Designing a minibinder against a GGDEF domain-containing protein

The target is a GGDEF domain-containing protein from Micromonosporaceae.

Target sequence: MQIHHPTADGGQLGAEADAARLQARIDQLEAHVARLETERSALRWMAGHDALTGLANRRLFDVLAPTLLRQDEAAAMVVLDLNGFKPINDTFGHDVGDEVLCTVGRRIVACLGDNLVARFGGDEFAALVVGPRVNCAEIAATLCAAVAPAMVVGEHTLTVTASIGVVPAGSPADLADLLRRADQAMYRAKRRARATGQVATAWLVGPGDSVPPSATYRRGDLVWVYRNGIRRAGVVEGASGWAALVRYRCSDGAGTAVDTMSAECLAVRVEADPHLDRAPAA

Starting binder sequence: MSEEERREVEEQIEAYLATLEAYSVLKIIRESENLSPGEAERIDYRIDLFRRYNRILARVAKKLAKAAE

This is the structural model for those sequences.
């Protein structure tokens, strides 16, 4: 009587084939996970950088700047805005305007070395200069010289001017306060350029410059609101000796918010916002 | 520094490291014989920006390491 059993060779070949199929599946899944991780990181990079200029955007600036400010090194905040940028777009088209922004970005980066430079949107740039010695007047002069030269864009030779605010960091340094004060300085430079007709101006906020107390604001005053390092248009609803009640635009465009703001979070606004500046119905 | 702030910085460093392959591709393209002067300049600038932000991120990482002691 014969007993017939499958040989171990047949069973071993089947088990080896099954293991090979499982290993191939594992390899495929690991490759897919690696690809997804790369895509997630690329999306996060794009979320932190301005697509046009390649500079940091506002989000990345807000992530990195606080850490850069925490050392005992001197620091200065720079805010820069191009004069007459909208007419360039209107006259020459957005492609020319885009190249102007890229050229300005390149010049700022070259001027400021390995310091953090960002484009916040439109024609607005910011930078945080950190080092053993920081001279606000020298920074302003160097930036003015860097932006002033004519640029060739396609068949056009263009000159742009900038309004520049440079503010030394206090101790302790606060990012939102520095951005607000640099924006105020830049805005004053812009007003001075309009009043005098000068080609380019830089404005420094000296040690004696102060933030108006909150009690000086009145209902209906137009303000910039600085919250979490973001500038938003707002209107004062009321004020006391220690705070102002302000209605301001939400970032998502869904409407307005109302909140209590300390004086150091506010700046005077002269640019109109017709939808916001009208008083709401009683 | 808050844990949320530290994690956001660490995530940005991870995002930067994940773009190293794109940086290597840019360097390979830059070595091509068929670039116009305008194309070469744009690629050179992007490589320079990548290097600058890498140095900034290295400074931030160094400061975070000191804070942790």
């Amino acid at each position: 009587m014969q007993i017939h059993h499958p040989t171990a060779d047949g069973g071993q070949l089947g088990a080896e084939a099954d293991a090979a199929r499982l290993q191939a599946r594992i390899d495929q899944l690991e490759a897919h996970v690696a690809r997804l991780e790369t895509e997630r990181s690329a999306l996060r990079w794009m979320a932190g950088h301005d697509a046009l200029t390649g500079l940091a955007n506002r989000r990345l600036f807000d992530v990195l700047a606080p850490t850069l400010l925490r050392q005992d090194e001197a620091a200065a905040m720079v805010v820069l805005d191009l004069n007459g940028f909208k007419p360039i777009n209107d006259t020459f088209g957005h492609d020319v305007g885009d190249e102007v922004l890229c050229t300005v970005g390149r010049r700022i980066v070259a001027c400021l070395g390995d310091n953090l430079v960002a484009r916040f949107g439109g024609d607005e740039f910011a930078a945080l200069v950190v080092g053993p010695r920081v001279n606000c007047a020298e920074i302003a002069a160097t930036l003015c010289a860097a932006v002033a030269p004519a640029m060739v864009v396609g068949e056009h030779t263009l000159t742009v001017t900038a309004s520049i605010g440079v503010v030394p960091a206090g101790s302790p340094a606060d990012l939102a306060d520095l951005l607000r004060r640099a924006d105020q300085a830049m805005y004053r430079a812009k007003r001075r350029a309009r009043a005098t007709g000068q080609v380019a101006t830089a404005w420094l906020v000296g040690p004696g410059d102060s933030v108006p107390p909150s009690a000086t604001y009145r209902r209906g005053d137009l303000v910039w609101v600085y919250r979490n390092g973001i500038r938003r248009a707002g209107v004062v609803e009321g004020a006391s000796g220690w705070a102002a009640l302000v209605r301001y635009r939400c970032s998502d465009g869904a409407g307005t918010a109302v909140d209590t703001m300390s004086a150091e979070c506010l700046a005077v606004r002269v640019e109109a916002d017709p939808h916001l500046d009208r008083a709401p119905a009683a | 520094m808050s844990e949320e702030e530290r994690r956001e910085v660490e995530e940005q460093i991870e995002a930067y490291l994940a773009t190293l392959e794109a940086y290597s591709v840019l360097k390979i393209i830059r070595e091509s014989e068929n670039l116009s002067p305008g194309e070469a300049e744009r690629i050179d600038y992007r490589i320079d920006l990548f290097r600058r932000y890498n140095r900034i991120l290295a400074r931030v990482a160094k400061k975070l390491a000191k804070a942790a002691e």

All structures and binding effects described here are computed, and none has been tested by experiment.

1. The starting design is the first template. E11F replaces Glu11, which lies against the target's Arg44 in a salt bridge from the binder's first helix. Once E11F is introduced, the predicted interaction persists essentially unaltered. Phe11 still rests on Arg44, and its ring may compensate for the lost charge pair. The template is unchanged.

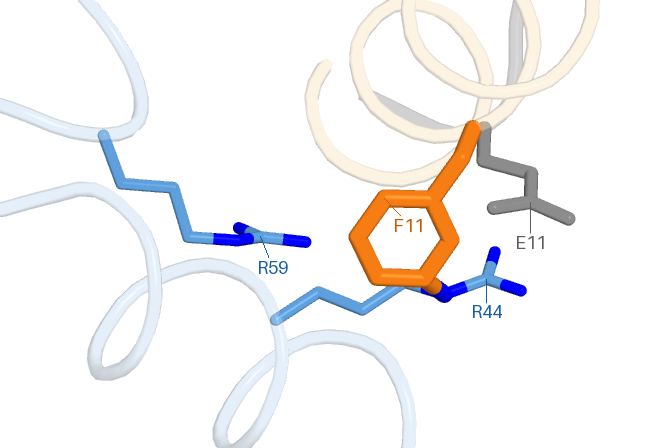
E11F near target Arg44 and Arg59, with the old side chain gray, the new one orange and target residues blue. Dashes in these pictures mark polar contacts in a single prediction; the text goes by what most predictions agree on, which may be fewer bonds.

2. E8R reverses the charge of Glu8, a first-helix residue that only grazes the target's Val63. Judged against the template, the variant's modeled hold is neither firmer nor looser. Arg8 is just as marginal a contact, which probably explains why its charge matters little. The mutation is not kept.

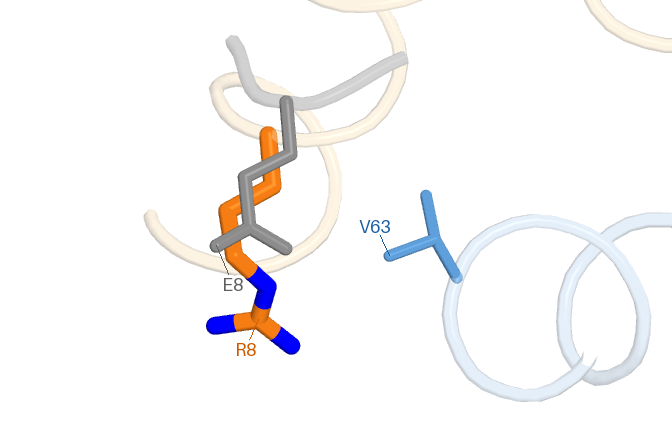
E8R beside target Val63.

3. V60F/K63S/K66L alters the end of the second helix. Val60 sits against the target's Leu64, Thr67 and Leu68. Lys63 touches target Thr67, Leu68 and Gln71 and hydrogen-bonds to the Leu68 backbone, while Lys66 brushes Gln71. The combination is expected to weaken binding greatly, and it is discarded. No reliable bound arrangement emerges. Phenylalanine may crowd the space that valine fills, and serine lacks lysine's reach, but the effects cannot be separated.

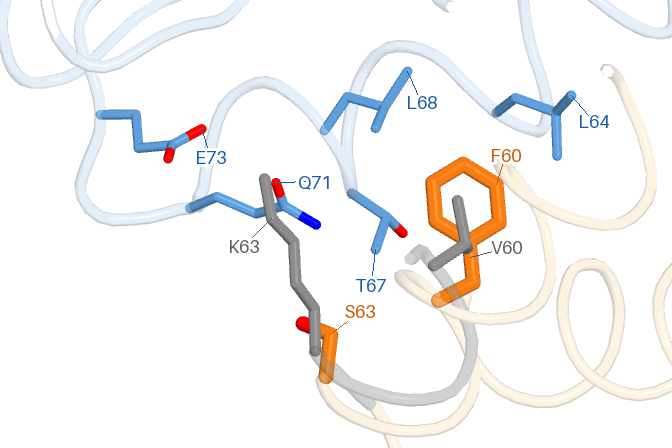
V60F and K63S with target Leu64, Thr67, Leu68, Gln71 and Glu73.

4. L49H/Y53S/L64N also changes the second helix. Leu49 contacts the target's Gly54 and Val109, and the binder's Leu64 contacts target Thr67. Tyr53 lies against target His49, Leu55 and Ala56 and hydrogen-bonds to the backbone of Ala56 and Val117. Predicted binding suffers severely, so the template stays. The binder's placement becomes uncertain, plausibly because so much nonpolar surface turns polar at once.

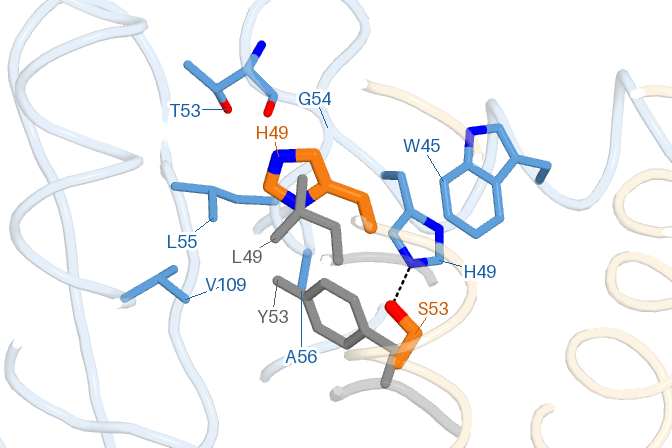
Y53S and L49H near target His49, Gly54, Leu55, Ala56 and Val109.

5. Y16W enlarges Tyr16, which leans on the target's Trp45 from the first helix. With this mutation in place, the computed interaction stays about as strong. Trp16 keeps the contact, and the binder's Ala15, Tyr53 and Leu57 now also meet Trp45. Either aromatic ring seems adequate, and the added contacts bring no clear benefit. Tyr16 is retained.

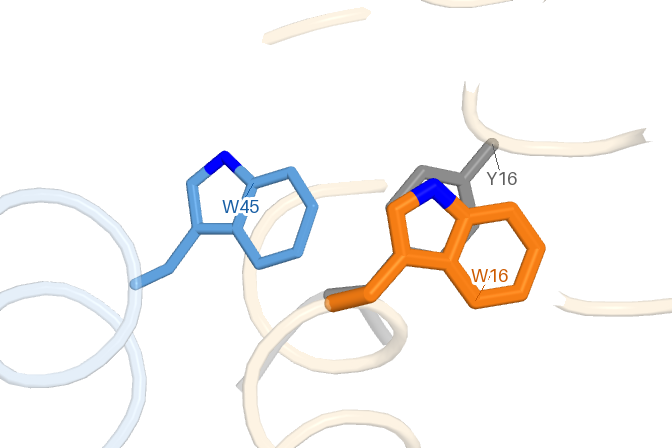
Y16W beside target Trp45.

6. L49K/Y53F/K63Y changes Leu49, next to target Gly54 and Val109, Tyr53, with its hydrogen bonds to the target backbone, and Lys63, which bonds to the backbone of target Leu68. Compared with the template, this variant's predicted hold is far looser, and it is set aside. The model finds no dependable way to seat it. Burying a charge at position 49 could be costly, though the other mutations may share the responsibility.

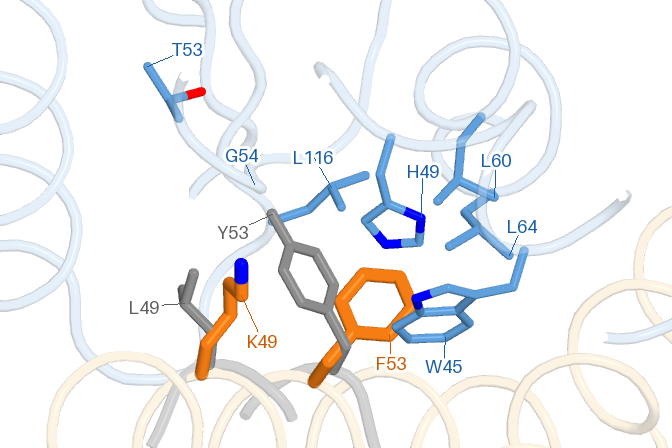
Y53F and L49K near target Trp45, His49, Gly54, Leu60 and Leu116.

7. Y53M acts alone on Tyr53, the ring that touches target His49, Leu55 and Ala56 and bonds to the nearby backbone. Y53M is expected to improve binding, and the variant becomes the template. Met53 gives up those contacts and settles against the target's Trp45, while the binder's Arg46 gains a hydrogen bond to the backbone of target Leu52. A flexible, nonpolar side chain may fit here more comfortably than a rigid ring. Tyrosine's hydrogen bonds are evidently dispensable, so their loss alone is unlikely to explain variants 4 and 6.

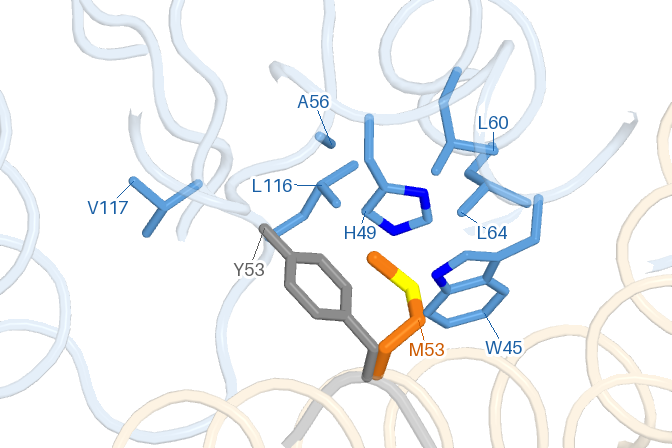
Y53M among target Trp45, His49, Ala56, Leu60, Leu116 and Val117.

8. I56F puts a ring in place of Ile56, which rests against the target's Asp114 and Leu116 from the second helix. Modeled binding suffers greatly, and isoleucine stays. Phe56 reaches target Leu64, Leu68, Asn115 and Leu116, but its neighbors pay a price. The binder's Val60 loses target Leu64, and Lys63 loses both its Thr67 contact and its bond to the Leu68 backbone. The ring probably props this end of the helix away from the target.

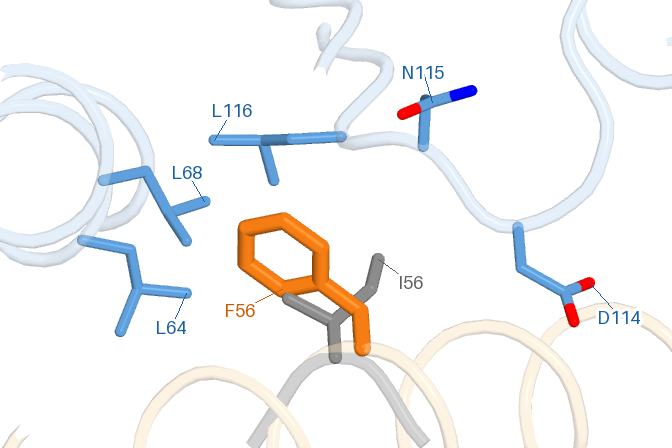
I56F with target Leu64, Leu68, Asp114, Asn115 and Leu116.

9. E8T shortens Glu8, which in the current template lies against the target's Val63. Once E8T is introduced, the predicted interaction remains much the same. Thr8 preserves the contact, and the binder's Met53 picks up target Leu60. As with arginine earlier, the side chain at position 8 seems to matter little. The mutation is not adopted.

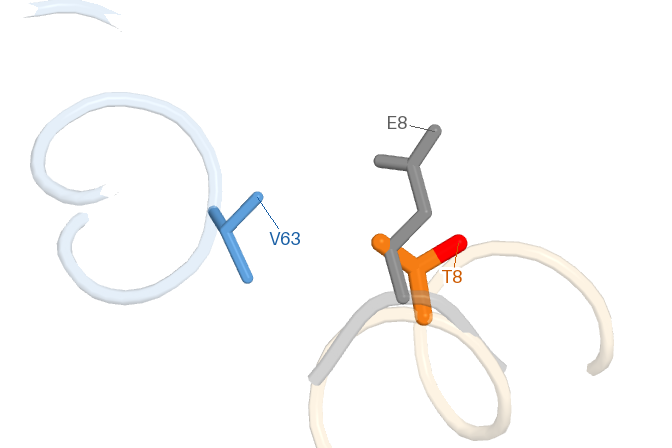
E8T beside target Val63.

10. A15N/E21G/Y45F spans both helices. Ala15 touches the target's Arg44, Glu21 skims target Thr38, and Tyr45 lies on target Arg106. Judged against the template, the variant's computed hold is firmer, and all three mutations are carried forward. Asn15 meets target Ser41 and Trp45, Gly21 has no lasting contact, and Phe45 adds target Val109 to its Arg106 contact. The binder's Glu11 and Glu41 form salt bridges with target Arg44 and Arg106, respectively, though the Arg46 backbone bond disappears. Removing tyrosine's hydroxyl may suit the nonpolar Val109, but no mutation can be credited individually.

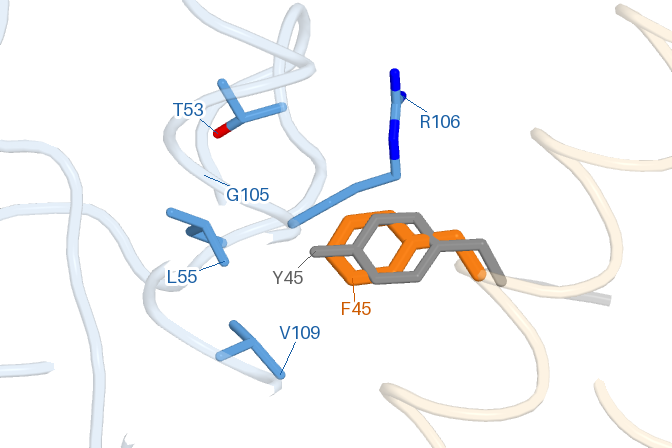
Y45F near target Leu55, Gly105, Arg106 and Val109.

11. Y16K/L49H/L57N replaces Tyr16 on the target's Trp45, Leu49 on target Gly54 and Val109, and Leu57 on target Trp45 and Leu64. These mutations are expected to weaken binding sharply, and none is kept. The complex has no trustworthy modeled arrangement. Polar and charged groups are probably poor partners for these largely nonpolar patches, although the share of each mutation is unknown.

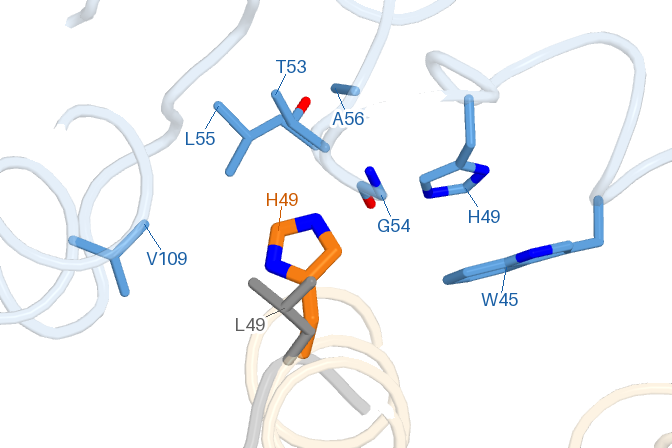
L49H near target Gly54, Leu55, Ala56 and Val109.

12. A18G removes the methyl group of Ala18, which nestles against the target's Thr38, Ser41 and Ala42 from the first helix. With this change, predicted binding suffers. Gly18 makes no persistent contact with the target. The methyl likely fills a small gap between the two helices, and glycine also tends to make a helix less stable. Ala18 stays.

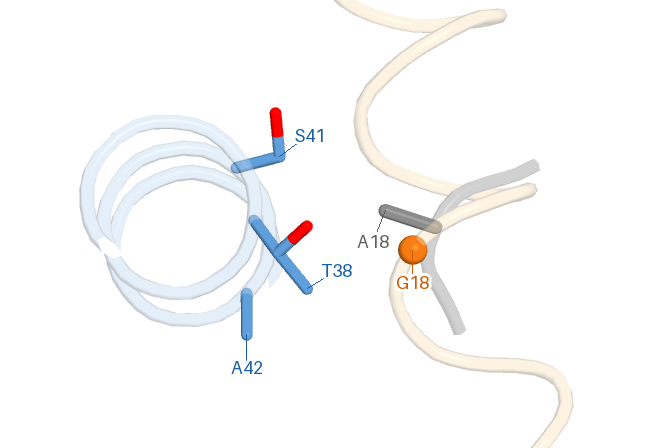
A18G facing target Thr38, Ser41 and Ala42.

13. N15E/T19S/M53D changes residues surrounding the target's Trp45. Asn15, Thr19 and Met53 all touch it, with Asn15 also meeting target Ser41 and Thr19 meeting target Ala42. Once these mutations are introduced, the modeled interaction weakens greatly, so the template stands. All three new residues still touch Trp45. Glu15 also reaches target Arg44 and Asp53 hydrogen-bonds to target His49, but the binder's Glu11 loses its salt bridge. Placing negative charges against the tryptophan may cost more than the new contacts return.

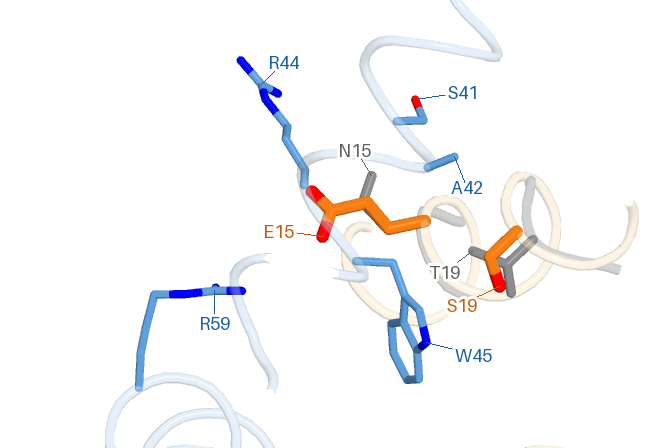
N15E and T19S with target Ser41, Ala42, Arg44 and Trp45.

14. T19Y substitutes a large aromatic residue for Thr19, which sits against the target's Ala42 and Trp45. Relative to the template, the variant's predicted hold is much looser, and it is dropped. Tyr19 keeps both contacts, but the binder's Ala18 parts from target Ser41 and Ala42, and Gln12 parts from target Val63. The ring appears to wedge the first helix away from the surface.

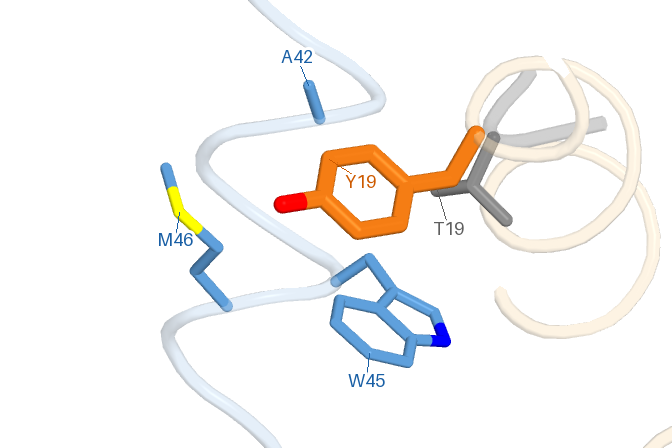
T19Y near target Ala42, Trp45 and Met46.

15. T19S, now on its own, trims a methyl group from the same Thr19 beside target Ala42 and Trp45. T19S is expected to improve binding, and it joins the template. Ser19 touches only Trp45. Elsewhere, the binder's Arg46 meets target Gly54 and regains its bond to the Leu52 backbone, and Leu49 reaches target Leu55, while Arg52 and Ile56 lose some packing. A smaller residue may let the binder seat better, consistent with the result for tyrosine. This also points to N15E, M53D or both as the likely problem in variant 13.

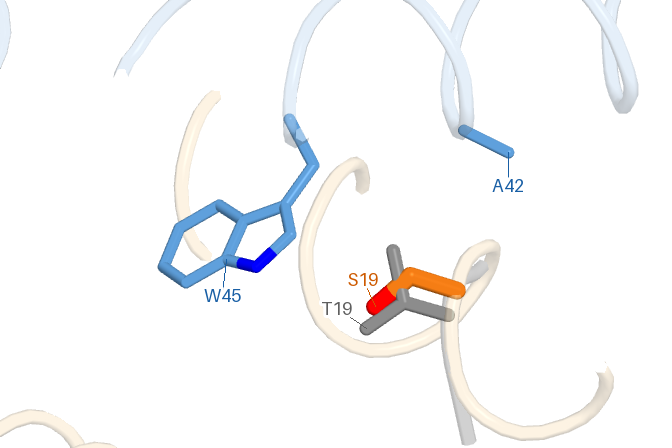
T19S beside target Ala42 and Trp45.

16. S32N changes Ser32, a binder loop residue with no sustained target contact. Here, computed binding is essentially unaffected. Asn32 likewise stays clear of the target, so this polar exchange probably has nothing to act on. Serine is retained.

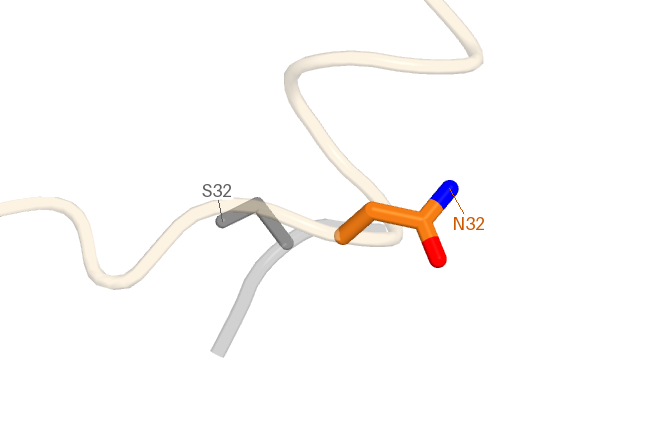
S32N, with no target residue close enough to be drawn.

17. E11T/F45E/R55A replaces Glu11 and Arg55, which form salt bridges with target Arg44 and Asp114, respectively, and Phe45, which covers target Arg106 and Val109. Once these mutations are introduced, the predicted interaction weakens greatly, and the template is unchanged. Thr11 loses steady contact, and Ala55 touches Asp114 without a charge pair. Glu45 leaves Val109 and forms a salt bridge with Arg106, but the binder's Glu41 loses its own bridge to that residue. The new pair thus seems merely to replace an old one while other interactions disappear. Since E11F was tolerated, losing the Glu11 bridge is unlikely to be the whole cause.

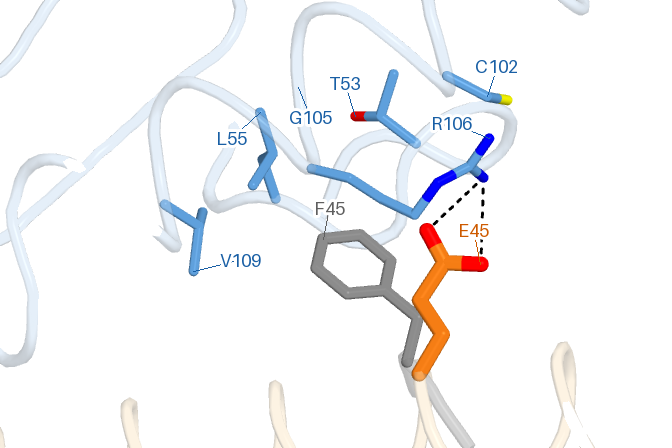
F45E near target Leu55, Gly105, Arg106 and Val109.

The best design overall is variant 15, which carries A15N/T19S/E21G/Y45F/Y53M. It is predicted to bind far better than the starting design, and its interface is modeled with confidence.

Final binder sequence: MSEEERREVEEQIENYLASLGAYSVLKIIRESENLSPGEAERIDFRIDLFRRMNRILARVAKKLAKAAE

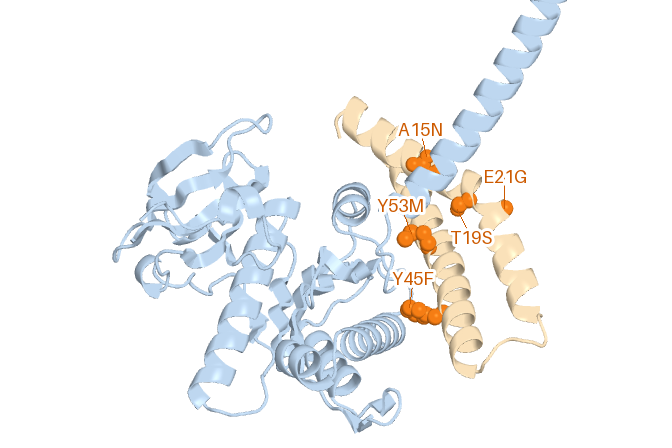
The final complex, with the target pale blue, the binder pale orange and side chains that differ from the start shown as orange spheres.

The predictions favor a binder that fits closely around the target's Trp45, using Asn15, Tyr16, Ser19, Met53 and Leu57. Position 16 accepts either tyrosine or tryptophan, while position 53 does best with flexible, nonpolar methionine. The first helix favors small residues where it approaches the target, with serine at 19 and alanine, rather than glycine, at 18.

Along the second helix, the favored design places nonpolar Phe45 and Leu49 against target Val109, Ile56 beside target Asp114 and Asn115, and Val60 and Leu64 against target Thr67. Charged binder residues complete the interface: Glu41 pairs with target Arg106, Arg52 and Arg55 with Asp114, and Lys63 with Glu73, while Arg46 and Lys63 bond to the target backbone. Of these second-helix residues, only Ile56 is varied alone, so the evidence for the others is less direct. Binder positions 8, 11 and 32 tolerate the single mutations tried.

The predictions argue against bulky rings at binder positions 19 and 56, and against combinations that put polar or charged groups in place of the nonpolar residues facing target Trp45 and Val109. They favor a side chain that lets its neighbors stay seated over one that gains contacts at their expense.